# Reading a nanobody interface through its mutants

The target, a HicB family antitoxin from an Acidobacteriota toxin-antitoxin system: MEYKGFNAKVEYSADDEVFWGRLLGVDDIVTFEGKSVRELKRSMKDSVEFYLDICSRAGQEPRKKFSGKLLLRLTPELHAEIAKAAEASGQSINEWSKRVFQQAVKG

The starting binder, a 116-residue nanobody: QVQLVESGGGLVQPGGRLRLSCAASGFTFRFGNMQWYRQSPGTERELVAAILTDGRLTDYGDSVKGRFTISRDNAKTTVYLEMNSLKPEDTATYYCSALGRGQRYWGRGTQVTVSS

The target site has a helical part with acidic residues (Glu39, Asp46), a hydrophobic patch (Phe50, Tyr51, Ile54) and Arg57. Strands contribute Trp20, Thr31 and Glu33, and loops add Asp16, Asp28 and Ile29.

All structures and effects on binding here are computed estimates, not measurements. Each mutant alters the working design, the best binder so far. Numbering is sequential along each chain and follows no antibody scheme.

## 1. Binder positions 53 and 57

Serine goes in place of Thr53, which hydrogen-bonds to target Thr31, and phenylalanine in place of Leu57, which lies against target Asp28, Tyr51 and Ile54. Is there any cause for concern?

No, binding is predicted to improve, and this becomes the working design. Ser53 keeps the hydrogen bond, Phe57 trades target Tyr51 for Gln60, and binder Asn33 gains a bond to the target Thr31 backbone. Neither mutation can be credited alone.

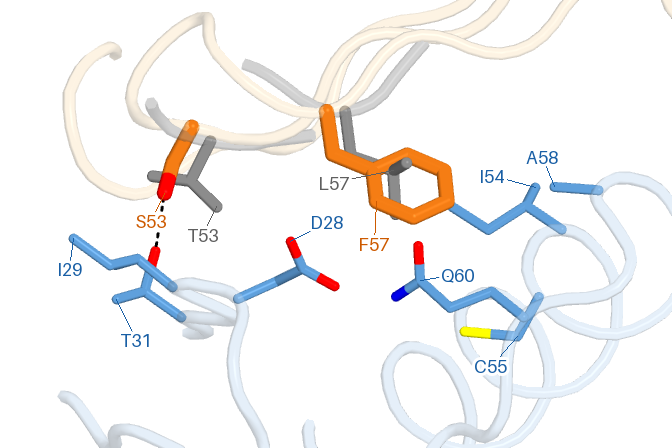
Serine in place of Thr53 and phenylalanine in place of Leu57 near target Thr31 and Ile54, with old side chains gray, new ones orange and target residues blue. These views use one predicted model apiece and draw its polar contacts as dashes; the text goes by what most predictions agree on, which may be fewer bonds.

## 2. Binder positions 50 and 104

What is the effect of leucine in place of Ala50, which rests on target Phe50, and phenylalanine in place of Arg104, which grazes the same ring?

Predicted affinity falls sharply. Leu50 meets target Ile54 instead, Phe104 takes up the ring, and binder Asn33, Leu52 and Asp59 each lose a contact. Crowding around target Phe50 may be responsible.

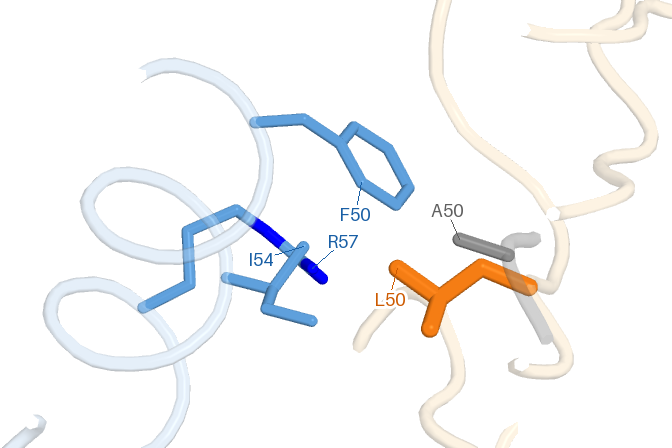
Leucine in place of Ala50, with target Phe50, Ile54 and Arg57.

## 3. Binder position 30

Would aspartate in place of Arg30, the CDR1 salt-bridge partner of target Asp16, help or hurt?

It is predicted to hurt badly. Asp30 only brushes target Thr31. The likely cause is the lost salt bridge, which a negative side chain cannot replace.

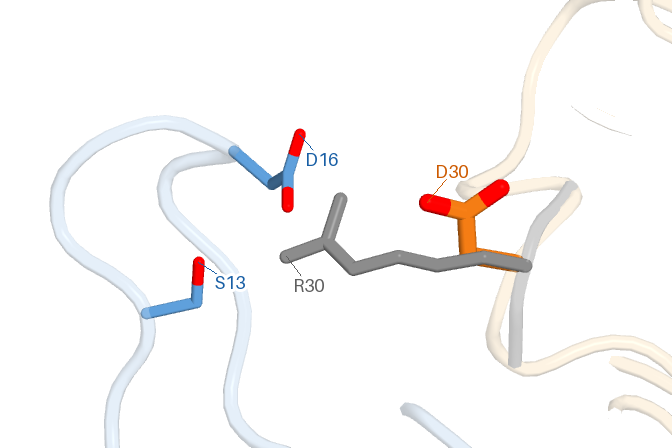
Aspartate in place of Arg30, with target Ser13 and Asp16.

## 4. Binder position 27

Is tyrosine in place of Phe27, which scarcely reaches target Glu33, a gain or a loss?

Seemingly neither: predicted binding is about the same, and Phe27 stays. Tyrosine makes equally faint contact, though neighboring contacts with target Glu33 rearrange. The added hydroxyl apparently finds little to do.

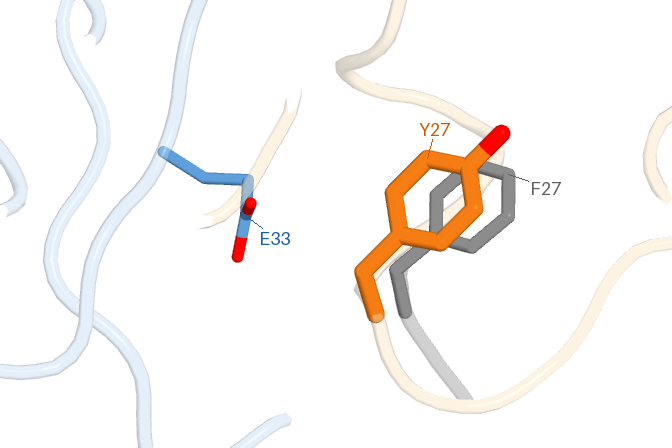
Tyrosine in place of Phe27, beside target Glu33.

## 5. Binder positions 32 and 57

Alanine goes in place of Gly32, which has no stable partner, and leucine in place of Phe57, which touches target Asp28, Ile54 and Gln60. Is this binder stronger or weaker?

It is predicted to bind about equally and is not adopted. Ala32 grazes target Thr31, while Leu57 contacts target Asp28, Tyr51 and Ile54. The ring seems dispensable, hinting that Ser53 matters more in the first mutant.

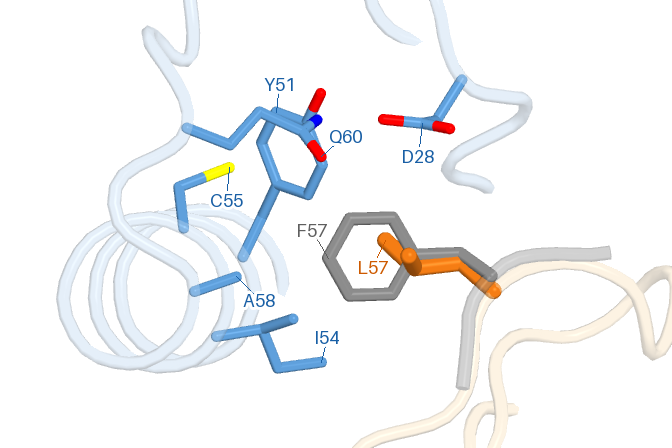
Leucine in place of Phe57, with target Asp28, Tyr51, Ile54 and Gln60.

## 6. Binder positions 33, 99 and 101

This mutant has alanine in place of Asn33, arginine in place of Leu99 and glycine in place of Arg101. Asn33 bonds to the target Thr31 backbone, Leu99 touches target Asp46 and Phe50, and Arg101 pairs with target Glu33 while contacting Lys35, Glu39 and Ser43. Should we worry?

Yes, predicted binding is far worse, and the binder cannot be placed reliably. Losing the well-connected Arg101 is a plausible cause, but the mutations cannot be separated.

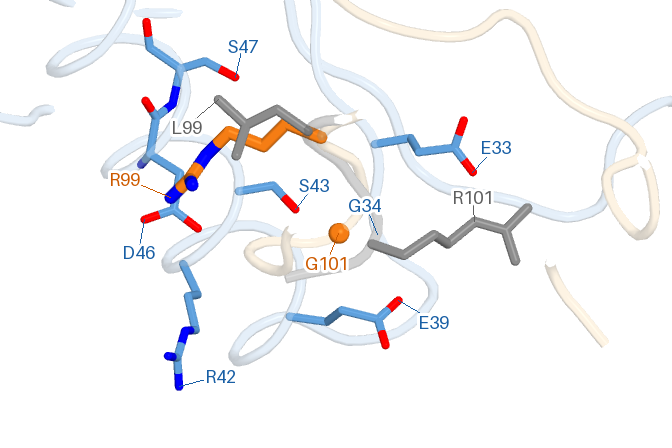
Arginine in place of Leu99 and glycine in place of Arg101, overlaid on the earlier pose near target Glu33, Glu39 and Asp46.

## 7. Binder positions 28, 31 and 53

Here isoleucine is in place of Thr28, aspartate in place of Phe31 and leucine in place of Ser53. Thr28 contacts target Asp16 and Glu33, Phe31 lies on target Trp20 and Thr31, and Ser53 bonds to that threonine. How does affinity respond?

Computed affinity drops steeply, with no dependable pose. Losing both aromatic packing and a hydrogen bond could explain it.

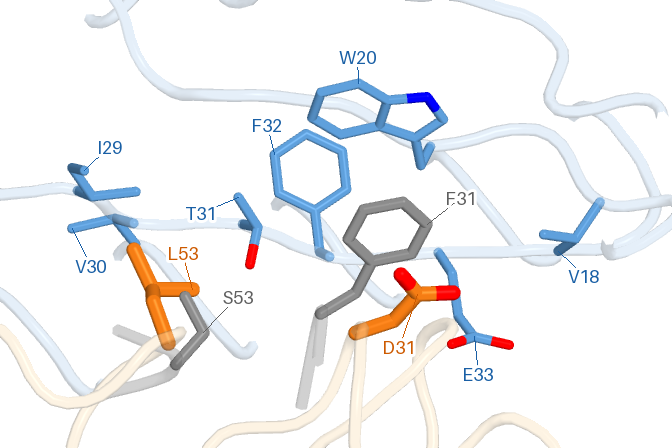
Aspartate in place of Phe31 and leucine in place of Ser53, overlaid on the earlier pose near target Trp20 and Thr31.

## 8. Binder position 100

Does asparagine in place of Gly100, a CDR3 residue that just reaches target Ser43, help or hurt?

It helps in the prediction and joins the working design. Asn100 hydrogen-bonds to target Glu33, against which binder Thr28 and Phe31 now also pack. The new amide bond probably helps outweigh losses elsewhere, including Leu99's contact with target Phe50.

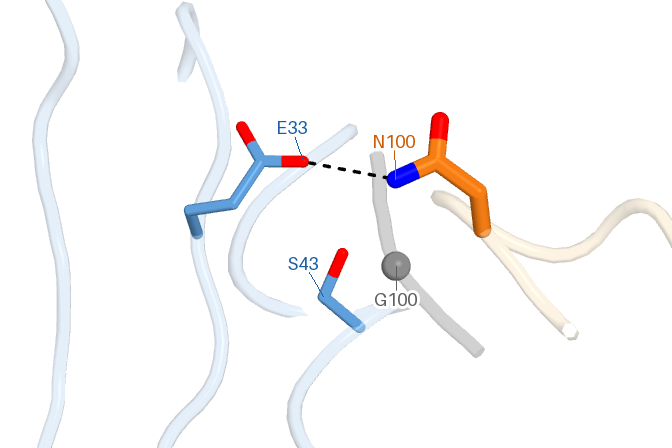
Asparagine in place of Gly100, with target Glu33 and Ser43.

## 9. Binder position 53

Would you call glycine in place of Ser53, the CDR2 hydrogen-bond partner of target Thr31, a gain or a loss?

It is a large predicted loss. Gly53 merely skims target Ile29 and Thr31, and new contacts elsewhere do not compensate. The hydroxyl shared by serine and threonine appears important, although glycine may also loosen the loop.

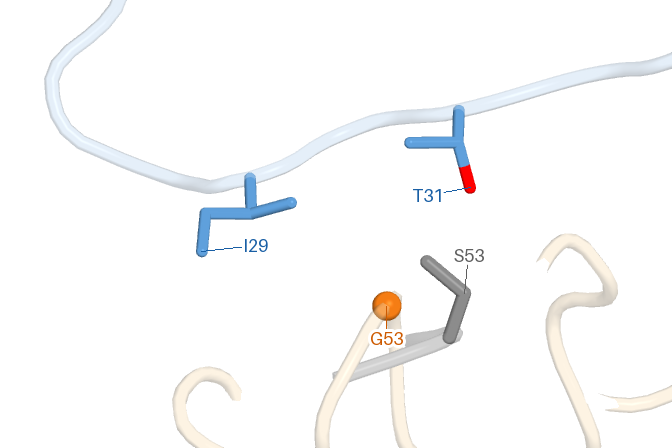
Glycine in place of Ser53, with target Ile29 and Thr31.

## 10. Binder positions 31, 53 and 57

Methionine goes in place of Phe31, glutamate in place of Ser53 and asparagine in place of Phe57. The first two positions meet target Thr31, with Phe31 also on Trp20 and Glu33, while Phe57 covers target Asp28, Tyr51, Ile54 and their neighbors. Is binding stronger or weaker?

It is modelled as far weaker, without a trustworthy pose. Losing two rings and the hydroxyl may undermine strand and helix contacts together.

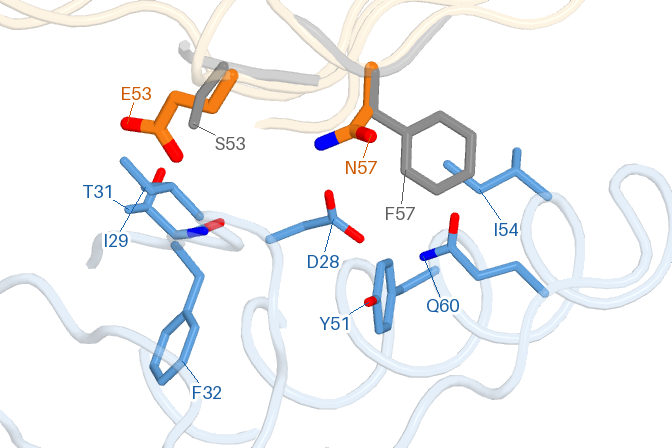
Glutamate in place of Ser53 and asparagine in place of Phe57, overlaid on the earlier pose near target Thr31, Tyr51 and Ile54.

## 11. Binder position 101

Need we be concerned about tyrosine in place of Arg101, which forms salt bridges with target Glu33 and Glu39?

Yes, binding is predicted to worsen. Tyr101 hydrogen-bonds to target Glu33 and Ser43 and lies along Gly34, Lys35 and Glu39. Even broad contact seems a poor substitute for positive charge between two glutamates.

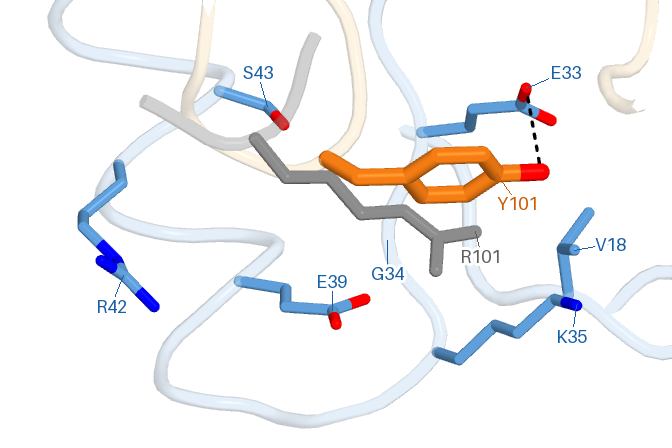
Tyrosine in place of Arg101, with target Glu33, Lys35 and Glu39.

## 12. Binder positions 28, 99 and 101

This mutant puts isoleucine in place of Thr28, isoleucine in place of Leu99 and glutamate in place of Arg101. Thr28 touches target Asp16, Val18 and Glu33, Leu99 meets target Asp46, and Arg101 bridges target Glu33 and Glu39. What happens to affinity?

It is expected to decrease greatly, and no reliable pose emerges. Repulsion between Glu101 and the target glutamates is a likely contributor.

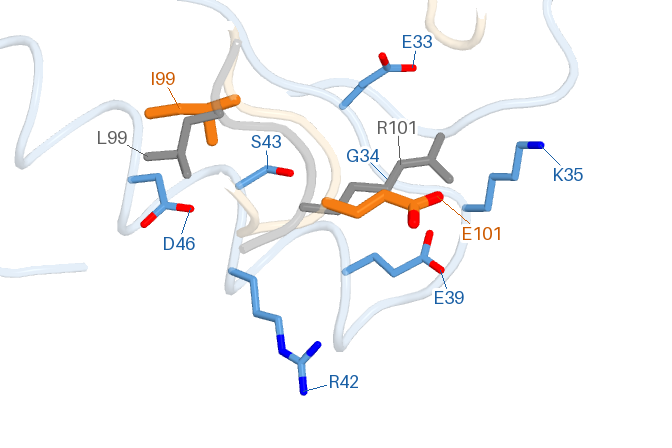
Isoleucine in place of Leu99 and glutamate in place of Arg101, with target Glu33, Glu39 and Asp46.

## 13. Binder positions 31, 50 and 53

Leucine goes in place of Phe31, leucine in place of Ala50 and alanine in place of Ser53. Their respective target partners include Trp20, Phe50 and Thr31. Does this help or hurt?

It hurts severely in the model, leaving the pose uncertain. Both the missing hydroxyl and Leu50 echo earlier losses, so Leu31's share is unknown.

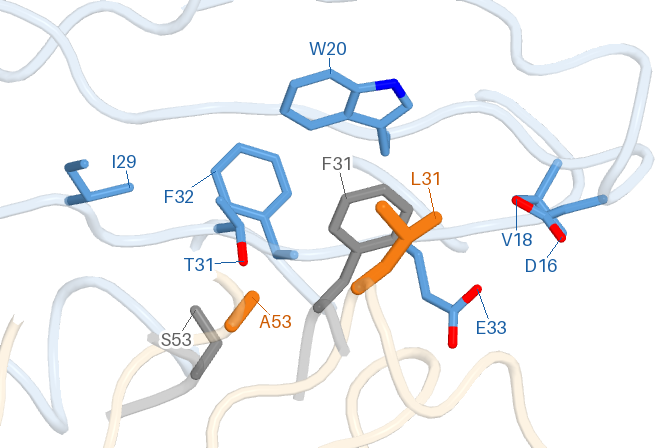
Leucine in place of Phe31 and alanine in place of Ser53, with target Trp20 and Thr31.

## 14. Binder positions 31, 35 and 101

Here glutamate is in place of Phe31, phenylalanine in place of Gln35 and glutamine in place of Arg101. Phe31 sits against target Trp20, Thr31 and Glu33, Gln35 against target Phe50, and Arg101 between target Glu33 and Glu39. Is that a gain or a loss?

The prediction is a heavy loss, with no credible placement. Adding an acid and removing a base probably suits this acidic surface poorly.

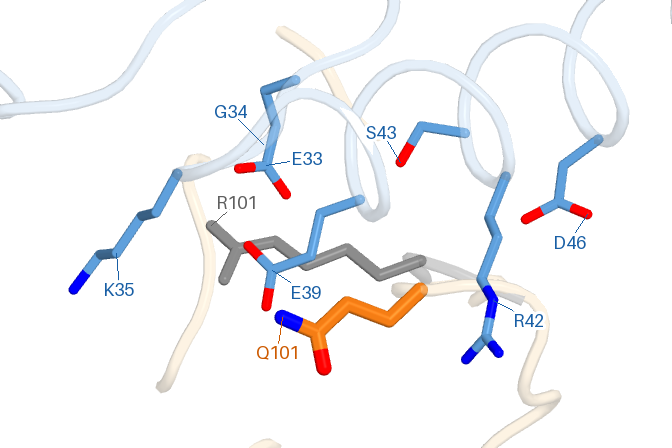
Glutamine in place of Arg101, overlaid on the earlier pose near target Glu33 and Glu39.

## 15. Binder position 30

Does asparagine in place of Arg30, which pairs with target Asp16, make a stronger or a weaker binder?

A far weaker one is predicted, and its pose is unresolved. Since a neutral residue fails as aspartate does, arginine's positive charge and reach seem to be what count.

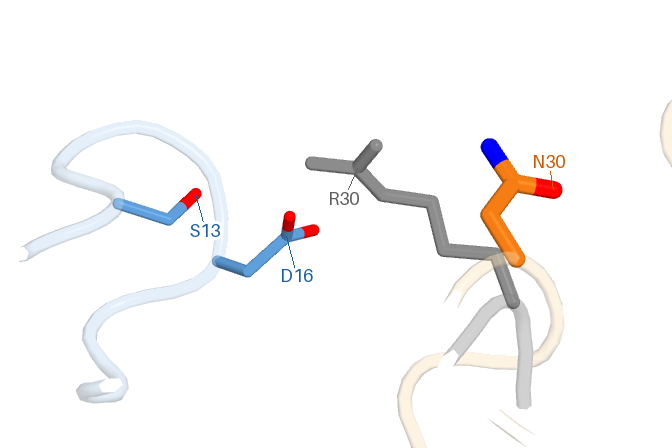
Asparagine in place of Arg30, with target Ser13 and Asp16.

## 16. Binder positions 33, 50 and 59

Isoleucine goes in place of Asn33, methionine in place of Ala50 and glutamate in place of Asp59. Asn33 and Ala50 rest on target Phe50, while Asp59 touches target Ile54 and pairs with Arg57. Is there reason to worry?

Yes, computed binding worsens. Ile33 and Met50 keep target Phe50 and add Ser47 and Ile54 respectively, but Glu59 meets only target Ala58. The lost salt bridge may outweigh the added packing.

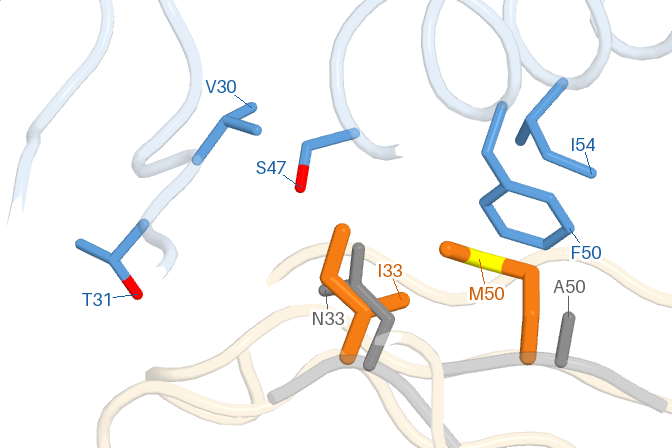
Isoleucine in place of Asn33 and methionine in place of Ala50, with target Ser47, Phe50 and Ile54.

## 17. Binder positions 57, 99 and 101

This mutant has glutamate in place of Phe57, threonine in place of Leu99 and proline in place of Arg101. Phe57 covers the target patch around Ile54, Leu99 touches target Asp46, and Arg101 bridges target Glu33 and Glu39. How is affinity affected?

Predicted affinity decreases sharply, and the binder shifts. Glu57 has no lasting partner, Thr99 grazes target Asp46 and Phe50, and Pro101 rests on target Glu33. Lost packing and lost salt bridges probably both contribute.

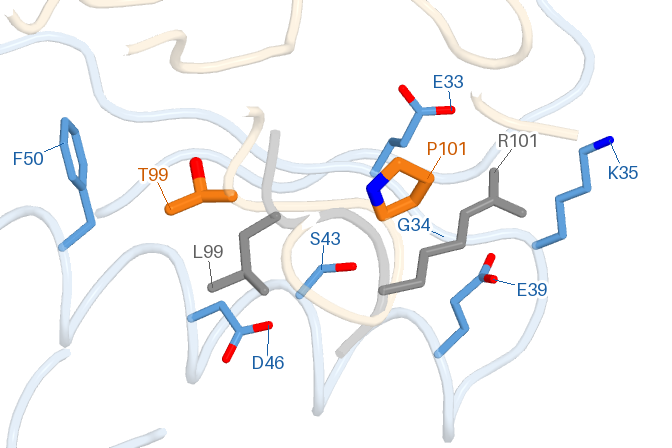
Threonine in place of Leu99 and proline in place of Arg101, with target Glu33, Glu39 and Asp46.

## 18. Binder positions 57, 99 and 103

Leucine goes in place of Phe57, arginine in place of Leu99 and threonine in place of Gln103. Phe57 spreads around target Tyr51 and Ile54, Leu99 meets target Asp46, and Gln103 has no consistent contact. Would this help or hurt?

It is predicted to help, and all three mutations enter the working design. Arg99 forms a salt bridge with target Asp46, which Thr103 brushes, and Leu57 holds target Asp28, Tyr51 and Ile54. The charge pair is a plausible, though not isolated, explanation. Arg99 also appears in mutant 6, suggesting that its companions cause that loss.

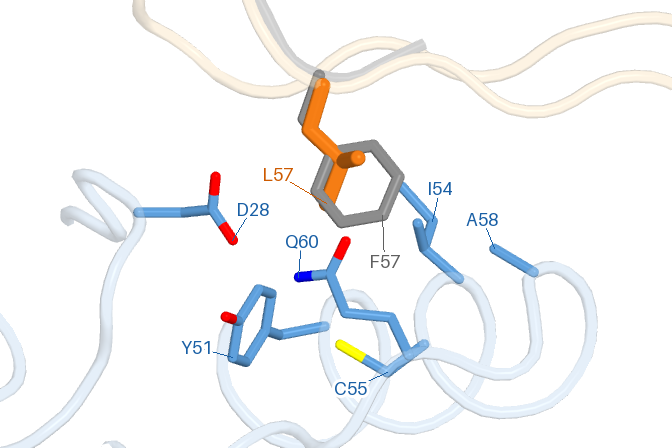
Leucine in place of Phe57, with target Asp28, Tyr51 and Ile54.

## 19. Binder positions 28 and 33

Is it a gain or a loss to have asparagine in place of Thr28, which touches target Asp16 and Glu33, and methionine in place of Asn33, which touches target Phe50?

It is a large computed loss. With no reliable pose, the contacts cannot say why.

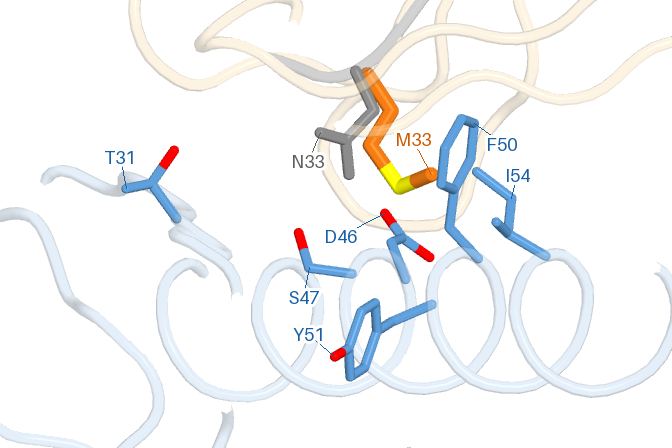
Methionine in place of Asn33, overlaid on the earlier pose near target Ser47 and Phe50.

## What this target wants

The best design overall is mutant 18: QVQLVESGGGLVQPGGRLRLSCAASGFTFRFGNMQWYRQSPGTERELVAAILSDGRLTDYGDSVKGRFTISRDNAKTTVYLEMNSLKPEDTATYYCSARNRGTRYWGRGTQVTVSS

It carries serine in place of Thr53, arginine in place of Leu99, asparagine in place of Gly100 and threonine in place of Gln103. It is predicted to bind far better than the starting nanobody, with a confidently modelled interface.

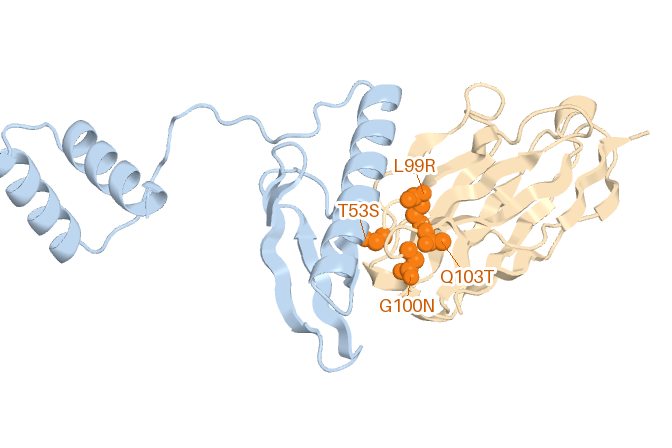
The final complex, with the target pale blue, the binder pale orange and side chains that differ from the start as orange spheres.

The predictions favor complementary charges: binder Arg30 against target Asp16, Arg101 against target Glu33 and Glu39, and, on less direct evidence, Arg99 against target Asp46 and Asp59 against target Arg57. They also favor small hydrogen-bonding side chains, with Ser53 facing target Thr31 and Asn100 facing target Glu33.

For packing, the favored designs keep Phe31 on target Trp20, leucine or phenylalanine at position 57 on target Ile54, and compact Asn33 and Ala50 around target Phe50, although these positions are only tested in combinations. The predictions argue against removing the arginines at binder positions 30 and 101, dropping the hydroxyl at 53, placing acids near the target's own and, more tentatively, adding bulk around target Phe50.